The surface this antibody covers is mostly helical. It combines exposed nonpolar side chains with a band of lysine, arginine and glutamate, and has a short loop at one edge. It belongs to a helix-turn-helix protein from Chitinophaga, possibly one domain of a larger chain.

Target sequence: MKKEKDKPNTLFNLHEVYSKMASIFREKVCEDCNWSQPTFYRKMRTKVPINRREKGRDYLSLAEERRIIEIKDEMNDTFVKTLDRCCR

Starting Fv: VH: EVQLQQSGAELVRAGSSVKMSCKASGYLFFLHSINWVKQRPGQGLEWIGYINDNFGLLKYNEKFKGKTTLTVDKSSSTAYMQLRSLTSEDSAVYFCAREENNPLGRWLDYWGQGTTLTVSS VL: DIQMTQTTSSLSASLGDRVTISCRASQDLEGYVNWYQQKPDGTVKLLIYYASNLQSGVPSRFSGSGSGTDYSLTISNLEQEDIATYFCQQDYNQPLTFGGGTKLEIK

Backbone model:
Amino acid sequence: MKKEKDKPNTLFNLHEVYSKMASIFREKVCEDCNWSQPTFYRKMRTKVPINRREKGRDYLSLAEERRIIEIKDEMNDTFVKTLDRCCR
Amino acid sequence: EVQLQQSGAELVRAGSSVKMSCKASGYLFFLHSINWVKQRPGQGLEWIGYINDNFGLLKYNEKFKGKTTLTVDKSSSTAYMQLRSLTSEDSAVYFCAREENNPLGRWLDYWGQGTTLTVSS
Amino acid sequence: DIQMTQTTSSLSASLGDRVTISCRASQDLEGYVNWYQQKPDGTVKLLIYYASNLQSGVPSRFSGSGSGTDYSLTISNLEQEDIATYFCQQDYNQPLTFGGGTKLEIK
Repeated sequence: MKKEKDKPNTLFNLHEVYSKMASIFREKVCEDCNWSQPTFYRKMRTKVPINRREKGRDYLSLAEERRIIEIKDEMNDTFVKTLDRCCR
Repeated sequence: EVQLQQSGAELVRAGSSVKMSCKASGYLFFLHSINWVKQRPGQGLEWIGYINDNFGLLKYNEKFKGKTTLTVDKSSSTAYMQLRSLTSEDSAVYFCAREENNPLGRWLDYWGQGTTLTVSS
Repeated sequence: DIQMTQTTSSLSASLGDRVTISCRASQDLEGYVNWYQQKPDGTVKLLIYYASNLQSGVPSRFSGSGSGTDYSLTISNLEQEDIATYFCQQDYNQPLTFGGGTKLEIK
């Protein structure tokens, strides 16, 4: 019942890791900001006005922007470690 | 092929705790969250929460927050769910499921076979 | 929480029939709806994701449709192996929630 099978090669595994980065980034932003996925895409597509005083648009706030940049830095560190574990 | 193998049926006394497991194989475990789902007899499905330890992702349905603890053992590609202070309301089949997360949503593309928990008084 | 309602809890049909299972959400889901099949032995598998996309390995007689608050799963040319309970599920927002299920039986 436990038979050895052919395994995904290094290229497949690396492709999987790189391919999932965007999805994981989105997931972390949504969890941190308490956003649904539709909200993530709406915020992503809403341009930020020069003076950040325009009302009636749901653009990215300065606080949200700062947090997203922090998430980017955290993920870069984790991604490097993940690649090292995946394919040494 | 992706497989999620869950631990066997449990019969436990009310007031105690139980920890069940979900061993994953056939994919890069750290790239996908594991979700947990409860199904009581004759009732629908309830989402409990998810975990992806490698990326610090952990979320509970508020309904289950004081009842459950989700953990992972990365070295064995195994997710665990602990239920505490058991009552008859906790008698159910519990599933683990792998999450696919992409721009079109978050769905549960592979499921374990389920672990039946029976809580006796 | 977003509520998912499957008004029909049980459905009987004949082999070869075309069957439609409905699911209604308490709010606009923008297509963020998935469908699962649970066989009588309890095993669960994904059929449809994001309203209308067929999961790999699922027979083409299954299809999904809908928008807004109303979604449906259609099985054309019903087969014996399709005896199961079918659940819709939203992933628009947390907590993820499921419909109550529609049990399909063959007459």

Binder residues are marked HC (heavy chain) or LC (light chain), and unmarked residues are the target's. Numbering is sequential along each chain. Every structure and outcome here is computed, and none comes from a lab measurement. Each mutant is compared with the parent sequence, the best design up to that point.

Is LC E30Y, in CDR-L1, predicted to be a gain-of-affinity substitution?

Result: No, predicted affinity falls. The glutamate only grazes P38, and tyrosine finds no stable partner. HC R106 also loses its salt bridge to E31 and its packing on E27, so the cost may be indirect. The parent sequence stays.

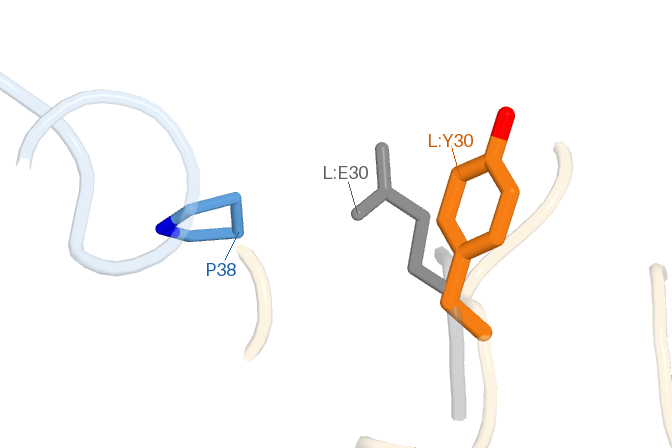
LC E30Y near P38, with the old side chain gray, the new one orange and target residues blue. Each close-up shows one of several predicted models, with close polar atoms joined by dashes; only those that persist from model to model count as bonds in the text.

Is complex formation favoured or disfavoured by HC L28I with HC F30L, both in CDR-H1?

Result: Neither, in the prediction. Isoleucine keeps the N13 contact and adds E16, while leucine gives up the ring's packing on V17 and merely brushes T82 and C86. The changes may offset each other or both matter little. Neither is kept.

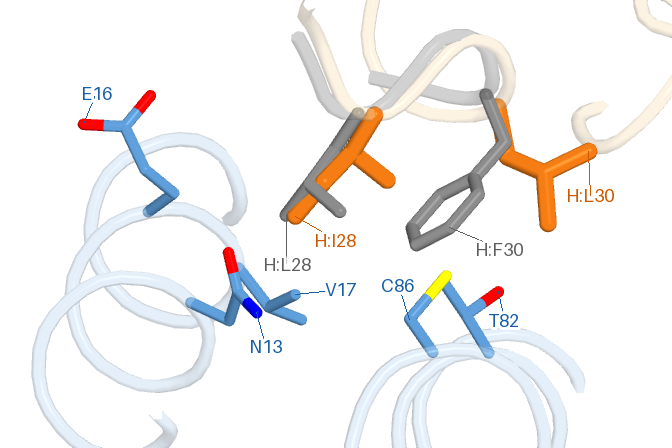
HC L28I and HC F30L with N13, E16, V17, T82 and C86.

What happens to binding if we go with HC L28V and, in CDR-H2, HC L57I?

Result: Predicted binding gets weaker. Valine still meets N13, and isoleucine adds E31 to the leucine's contacts with E27 and K28. However, HC Y50 loses its hold on E31 and nearby backbone hydrogen bonds shift. The CDR-H2 loop may be disturbed, though neither mutation can be blamed alone. Both are dropped.

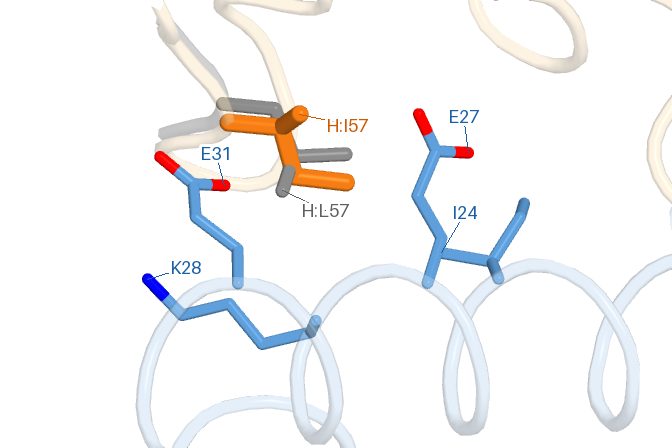
HC L57I with I24, E27, K28 and E31.

Gain, loss or no change from HC N101L in CDR-H3 with LC Y92F in CDR-L3?

Result: A predicted gain. Leucine trades the asparagine's hydrogen bonds to K20, R26 and E27 for packing on E27, while staying against S23. Phenylalanine rests on P38 as tyrosine did. Burying nonpolar surface may outweigh the lost polar contacts, which include salt bridges from HC K59 and HC R106 to E31. The pair shares the credit and enters the parent sequence.

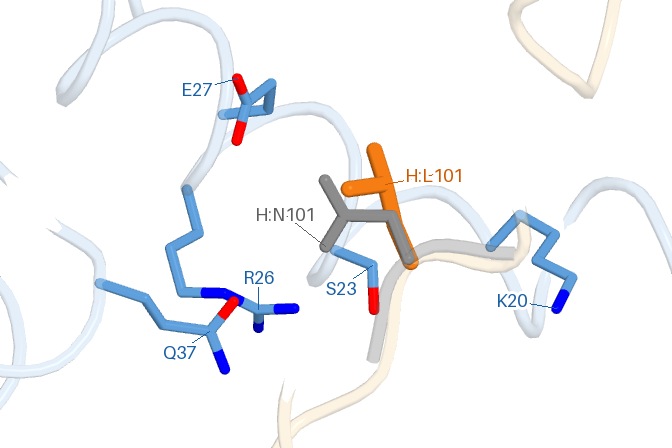
HC N101L with K20, S23, R26, E27 and Q37.

If LC E30Y were the only difference from this new parent sequence, would binding remain the same?

Result: No, it is predicted to decrease. Tyrosine again fails to engage the target, and HC F30 slips off C86. The side effects differ from before, so the contacts offer no consistent explanation. Glutamate stays.

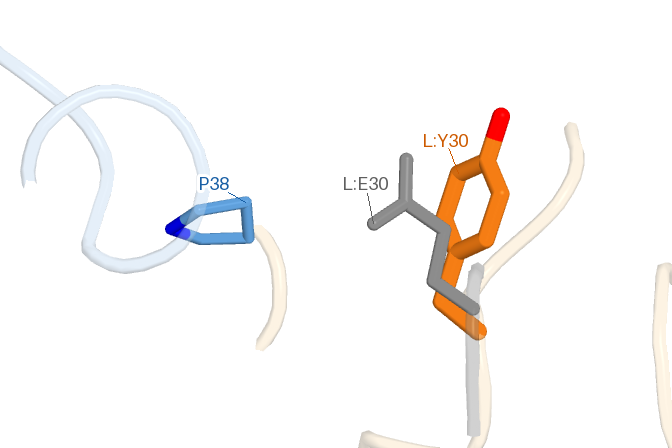
LC E30Y beside P38.

Is LC P95S, in CDR-L3, a gain-of-affinity substitution?

Result: Yes, predicted affinity improves. Neither residue makes steady contact with the target, but CDR-H3 resettles. HC L101 reaches I24, and the loop exchanges backbone hydrogen bonds to Q37 for ones to Y41 and R26. Removing proline's constraint may let the neighbouring loops fit better. The serine is carried forward.

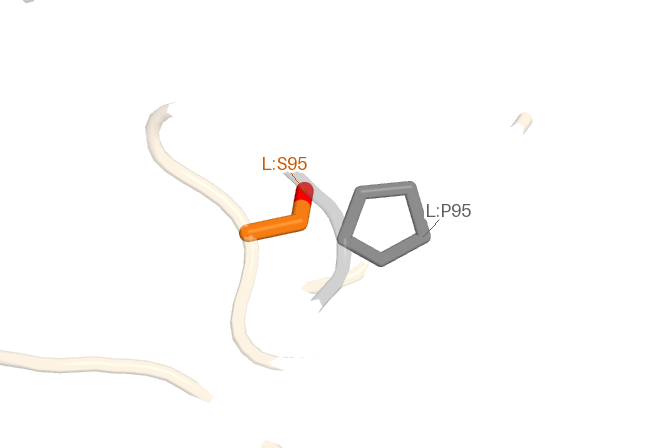
LC P95S, with no target residue close enough to be drawn.

Is complex formation favoured or disfavoured by LC N93L, in CDR-L3?

Result: Neither; predicted formation is about the same. Leucine lies against the target's loop residue S36 just as asparagine does, suggesting that this contact does not need an amide. Asparagine is retained.

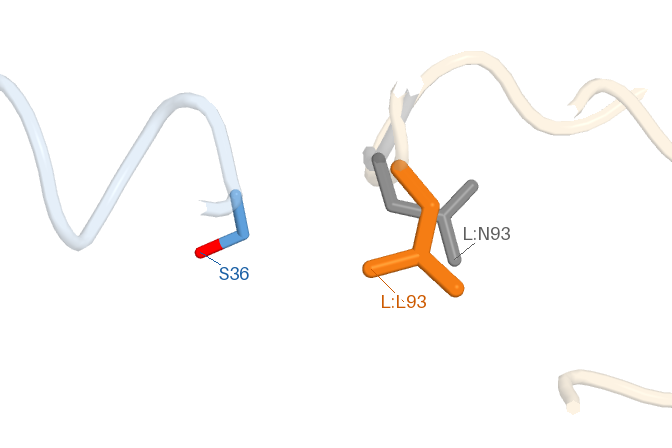
LC N93L beside S36.

What happens to binding if we go with LC Y32D, in CDR-L1?

Result: Predicted binding gets much weaker. The tyrosine packs against Q37 and P38, whereas aspartate offers only a hydrogen bond to Q37. LC D91 also loses its hydrogen bonds to Q37. A small charged group probably cannot replace a flat ring lying against proline, and the mutant is discarded.

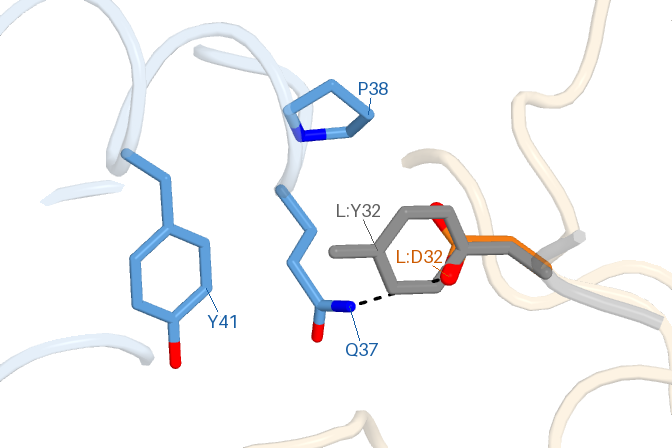
LC Y32D with Q37, P38 and Y41.

Gain, loss or no change from HC L57Y with LC N93E?

Result: A large predicted loss. Tyrosine hydrogen-bonds to the I24 backbone and stays on E27 and K28, but lacks the E31 contact that leucine makes in this parent sequence. Glutamate lets go of S36. Either change could be responsible, and neither is kept.

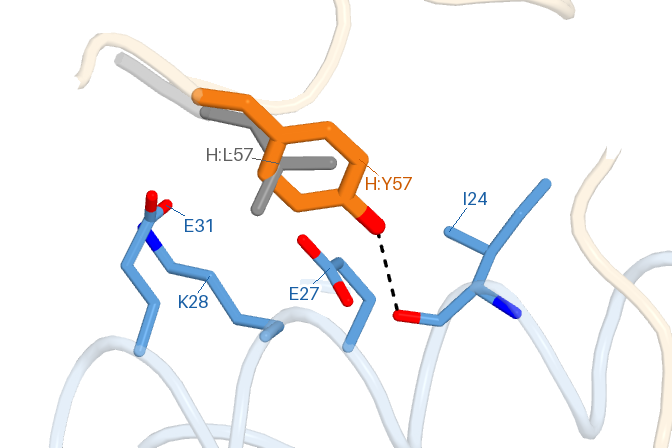
HC L57Y with I24, E27, K28 and E31.

If HC H32Y in CDR-H1 and HC F55G in CDR-H2 were the only differences from the parent sequence, would binding remain the same?

Result: No, it is predicted to decrease sharply. Histidine hardly reaches K20, while tyrosine packs on K20 and E16 and hydrogen-bonds to E16. Glycine, however, removes the ring covering I24 and T78. That uncovered patch is the likelier cause, although this mutant cannot separate the two. Both are dropped.

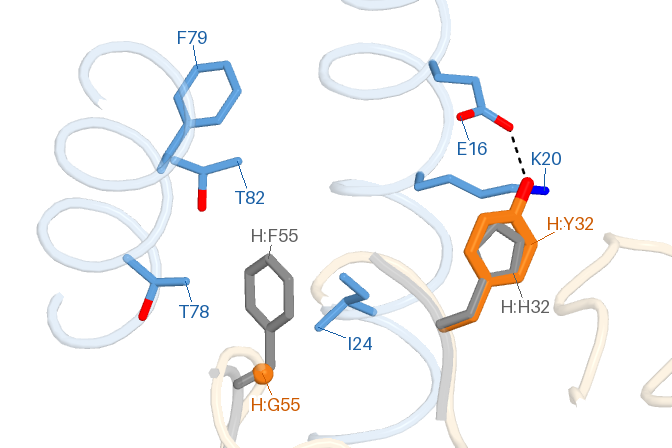
HC F55G and HC H32Y with E16, K20, I24, T78, F79 and T82.

Is HC F55D a gain-of-affinity substitution?

Result: No, predicted affinity drops steeply. Aspartate keeps the backbone hydrogen bond to K28 and touches I24, but loses T78 and places a charge on a largely nonpolar patch. A regained salt bridge from HC K59 to E31 does not compensate. Together with the glycine mutant, this suggests a need for hydrophobic bulk, and phenylalanine stays.

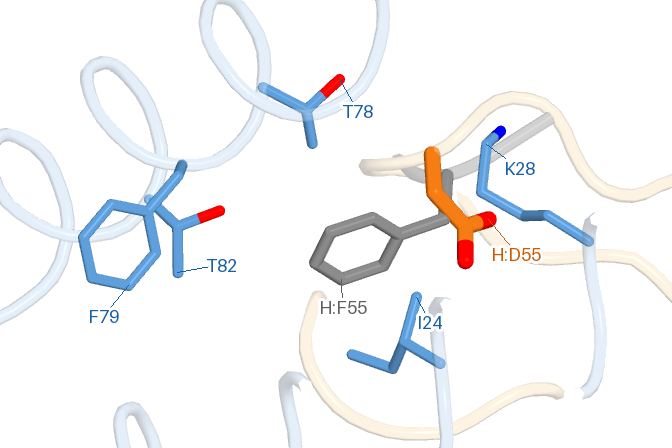
HC F55D with I24, K28, T78, F79 and T82.

Is complex formation favoured or disfavoured by HC F30D with LC L96R, in CDR-L3?

Result: Favoured, in the prediction. Aspartate replaces packing on T82 with a salt bridge to R85. Arginine forms a salt bridge to E27 from a position where leucine had no stable contact, and HC R106 packs onto E27 and Q37. Both new charges complement the target, which plausibly explains the gain. The pair joins the parent sequence.

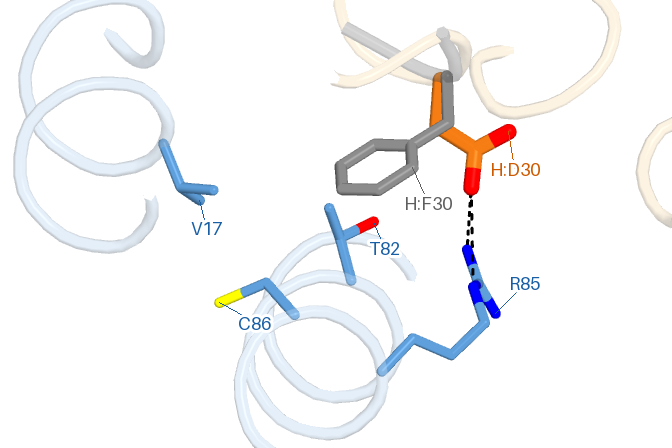
HC F30D with V17, T82, R85 and C86.

What happens to binding if we go with HC L28I alone?

Result: Very little; predicted binding is roughly unchanged. Both isomers pack on N13, so this edge of the interface seems indifferent to the swap. Leucine remains.

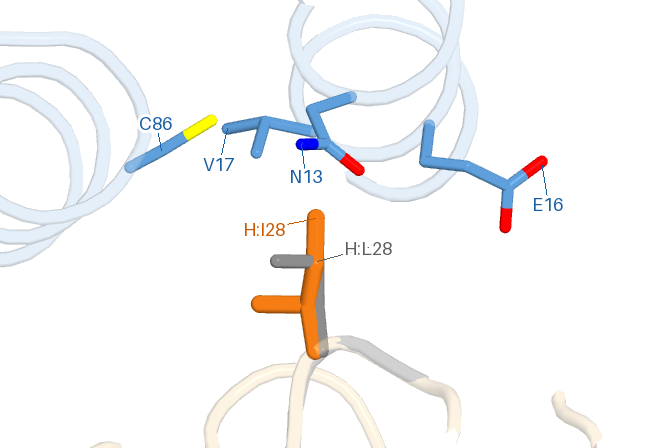
HC L28I with N13, E16, V17 and C86.

Gain, loss or no change from HC P103E, in CDR-H3?

Result: No appreciable change is predicted. The backbone hydrogen bond to Y41 goes, and glutamate only skims S23, R26 and Y41, forming no salt bridge. New packing of HC L101 on K20 may compensate. Proline is retained.

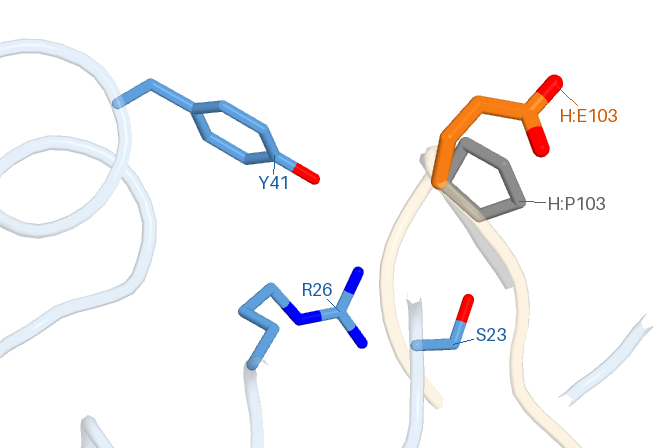
HC P103E with S23, R26 and Y41.

If HC D30L and, in CDR-H2, HC D53E were the only differences from the parent sequence, would binding remain the same?

Result: Yes, it is predicted to stay about the same. Leucine packs on R85 in place of the salt bridge, and HC N54 loses its hydrogen bond to R85. Neither acid at HC 53 engages the target. Polar contacts with R85 therefore look dispensable, and the parent sequence stays.

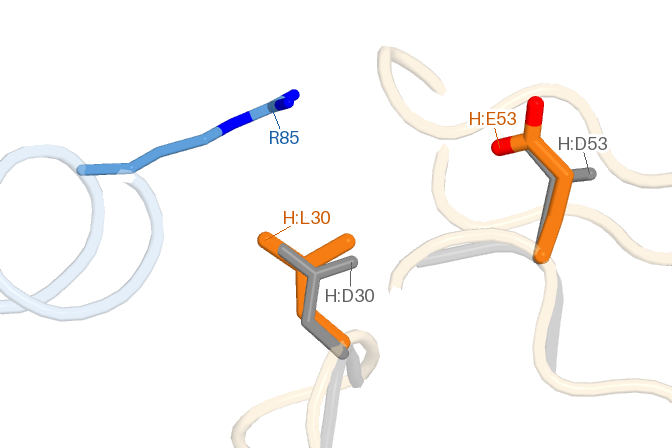
HC D30L and HC D53E near R85.

Is HC L57Y with LC N93S a gain-of-affinity combination?

Result: No, predicted affinity falls greatly. Tyrosine again gains a hydrogen bond to the I24 backbone and loses E31, while serine leaves S36. The shared tyrosine is a natural suspect, but both mutants containing it also lose the LC 93 contact, so the cause is unresolved. Neither mutation is kept.

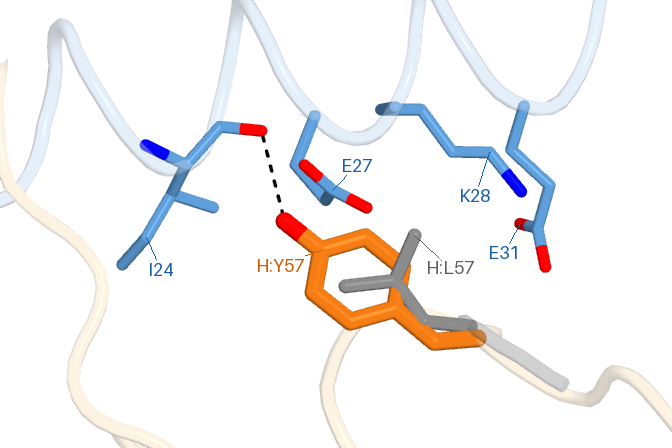
HC L57Y beside I24, E27, K28 and E31.

Is complex formation favoured or disfavoured by HC D30V with LC F92A?

Result: Neither; predicted formation is essentially unaffected. Valine loses the salt bridge and only grazes T82 and R85. Alanine gives up packing on S36 and P38 but preserves the backbone hydrogen bond with Q37, which may matter more than the ring. Since HC 30 again tolerates losing its charge, LC L96R may have driven the earlier gain, though it is never tested alone. The parent sequence stays.

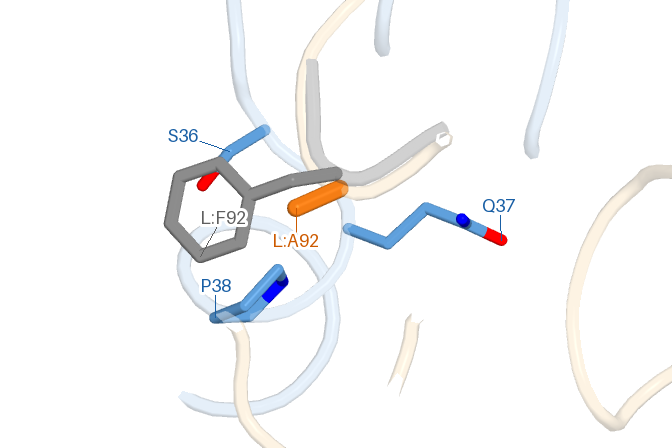
LC F92A with S36, Q37 and P38.

What happens to binding if we go with HC L31Y, in CDR-H1?

Result: Predicted binding gets weaker. Leucine packs on E16 and V17, while tyrosine keeps V17, leaves E16 and reaches F79 and T82. The larger ring may fit less comfortably, although the contacts show no clear reason. Leucine stays.

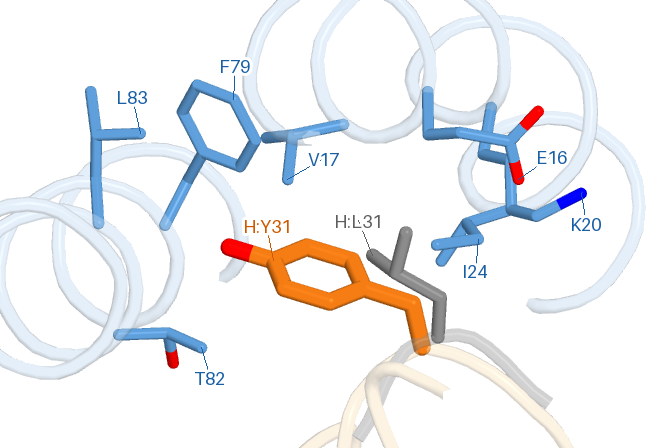
HC L31Y with E16, V17, K20, I24, F79, T82 and L83.

The best design carries HC F30D, HC N101L, LC Y92F, LC P95S and LC L96R. It is predicted to bind far better than the starting antibody, and its interface is modelled with confidence.

Final Fv: VH: EVQLQQSGAELVRAGSSVKMSCKASGYLFDLHSINWVKQRPGQGLEWIGYINDNFGLLKYNEKFKGKTTLTVDKSSSTAYMQLRSLTSEDSAVYFCAREELNPLGRWLDYWGQGTTLTVSS VL: DIQMTQTTSSLSASLGDRVTISCRASQDLEGYVNWYQQKPDGTVKLLIYYASNLQSGVPSRFSGSGSGTDYSLTISNLEQEDIATYFCQQDFNQSRTFGGGTKLEIK

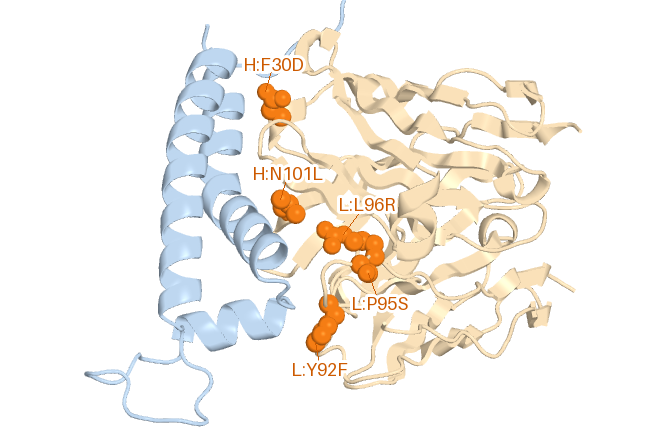
The whole final complex, with the target pale blue, the binder pale orange and side chains that differ from the start as orange spheres.

Against this target, the predictions most clearly favour a large hydrophobic side chain at HC 55, covering I24, T78 and F79, and an aromatic ring at LC 32, against Q37 and P38. Aspartate is very costly at either position. They also favour leucine at HC 31 by V17, serine over proline at LC 95, and glutamate over tyrosine at LC 30.

On evidence from paired mutations, the central helix appears to suit leucine at HC 101 and HC 57, with arginine at LC 96 to meet E27. HC 28, HC 30, HC 103 and LC 92 look more forgiving, while asparagine or leucine at LC 93 maintains the S36 contact. The predictions argue against tyrosine at HC 31, against tyrosine at HC 57 combined with loss of the S36 contact, and against giving up either key ring for a polar contact.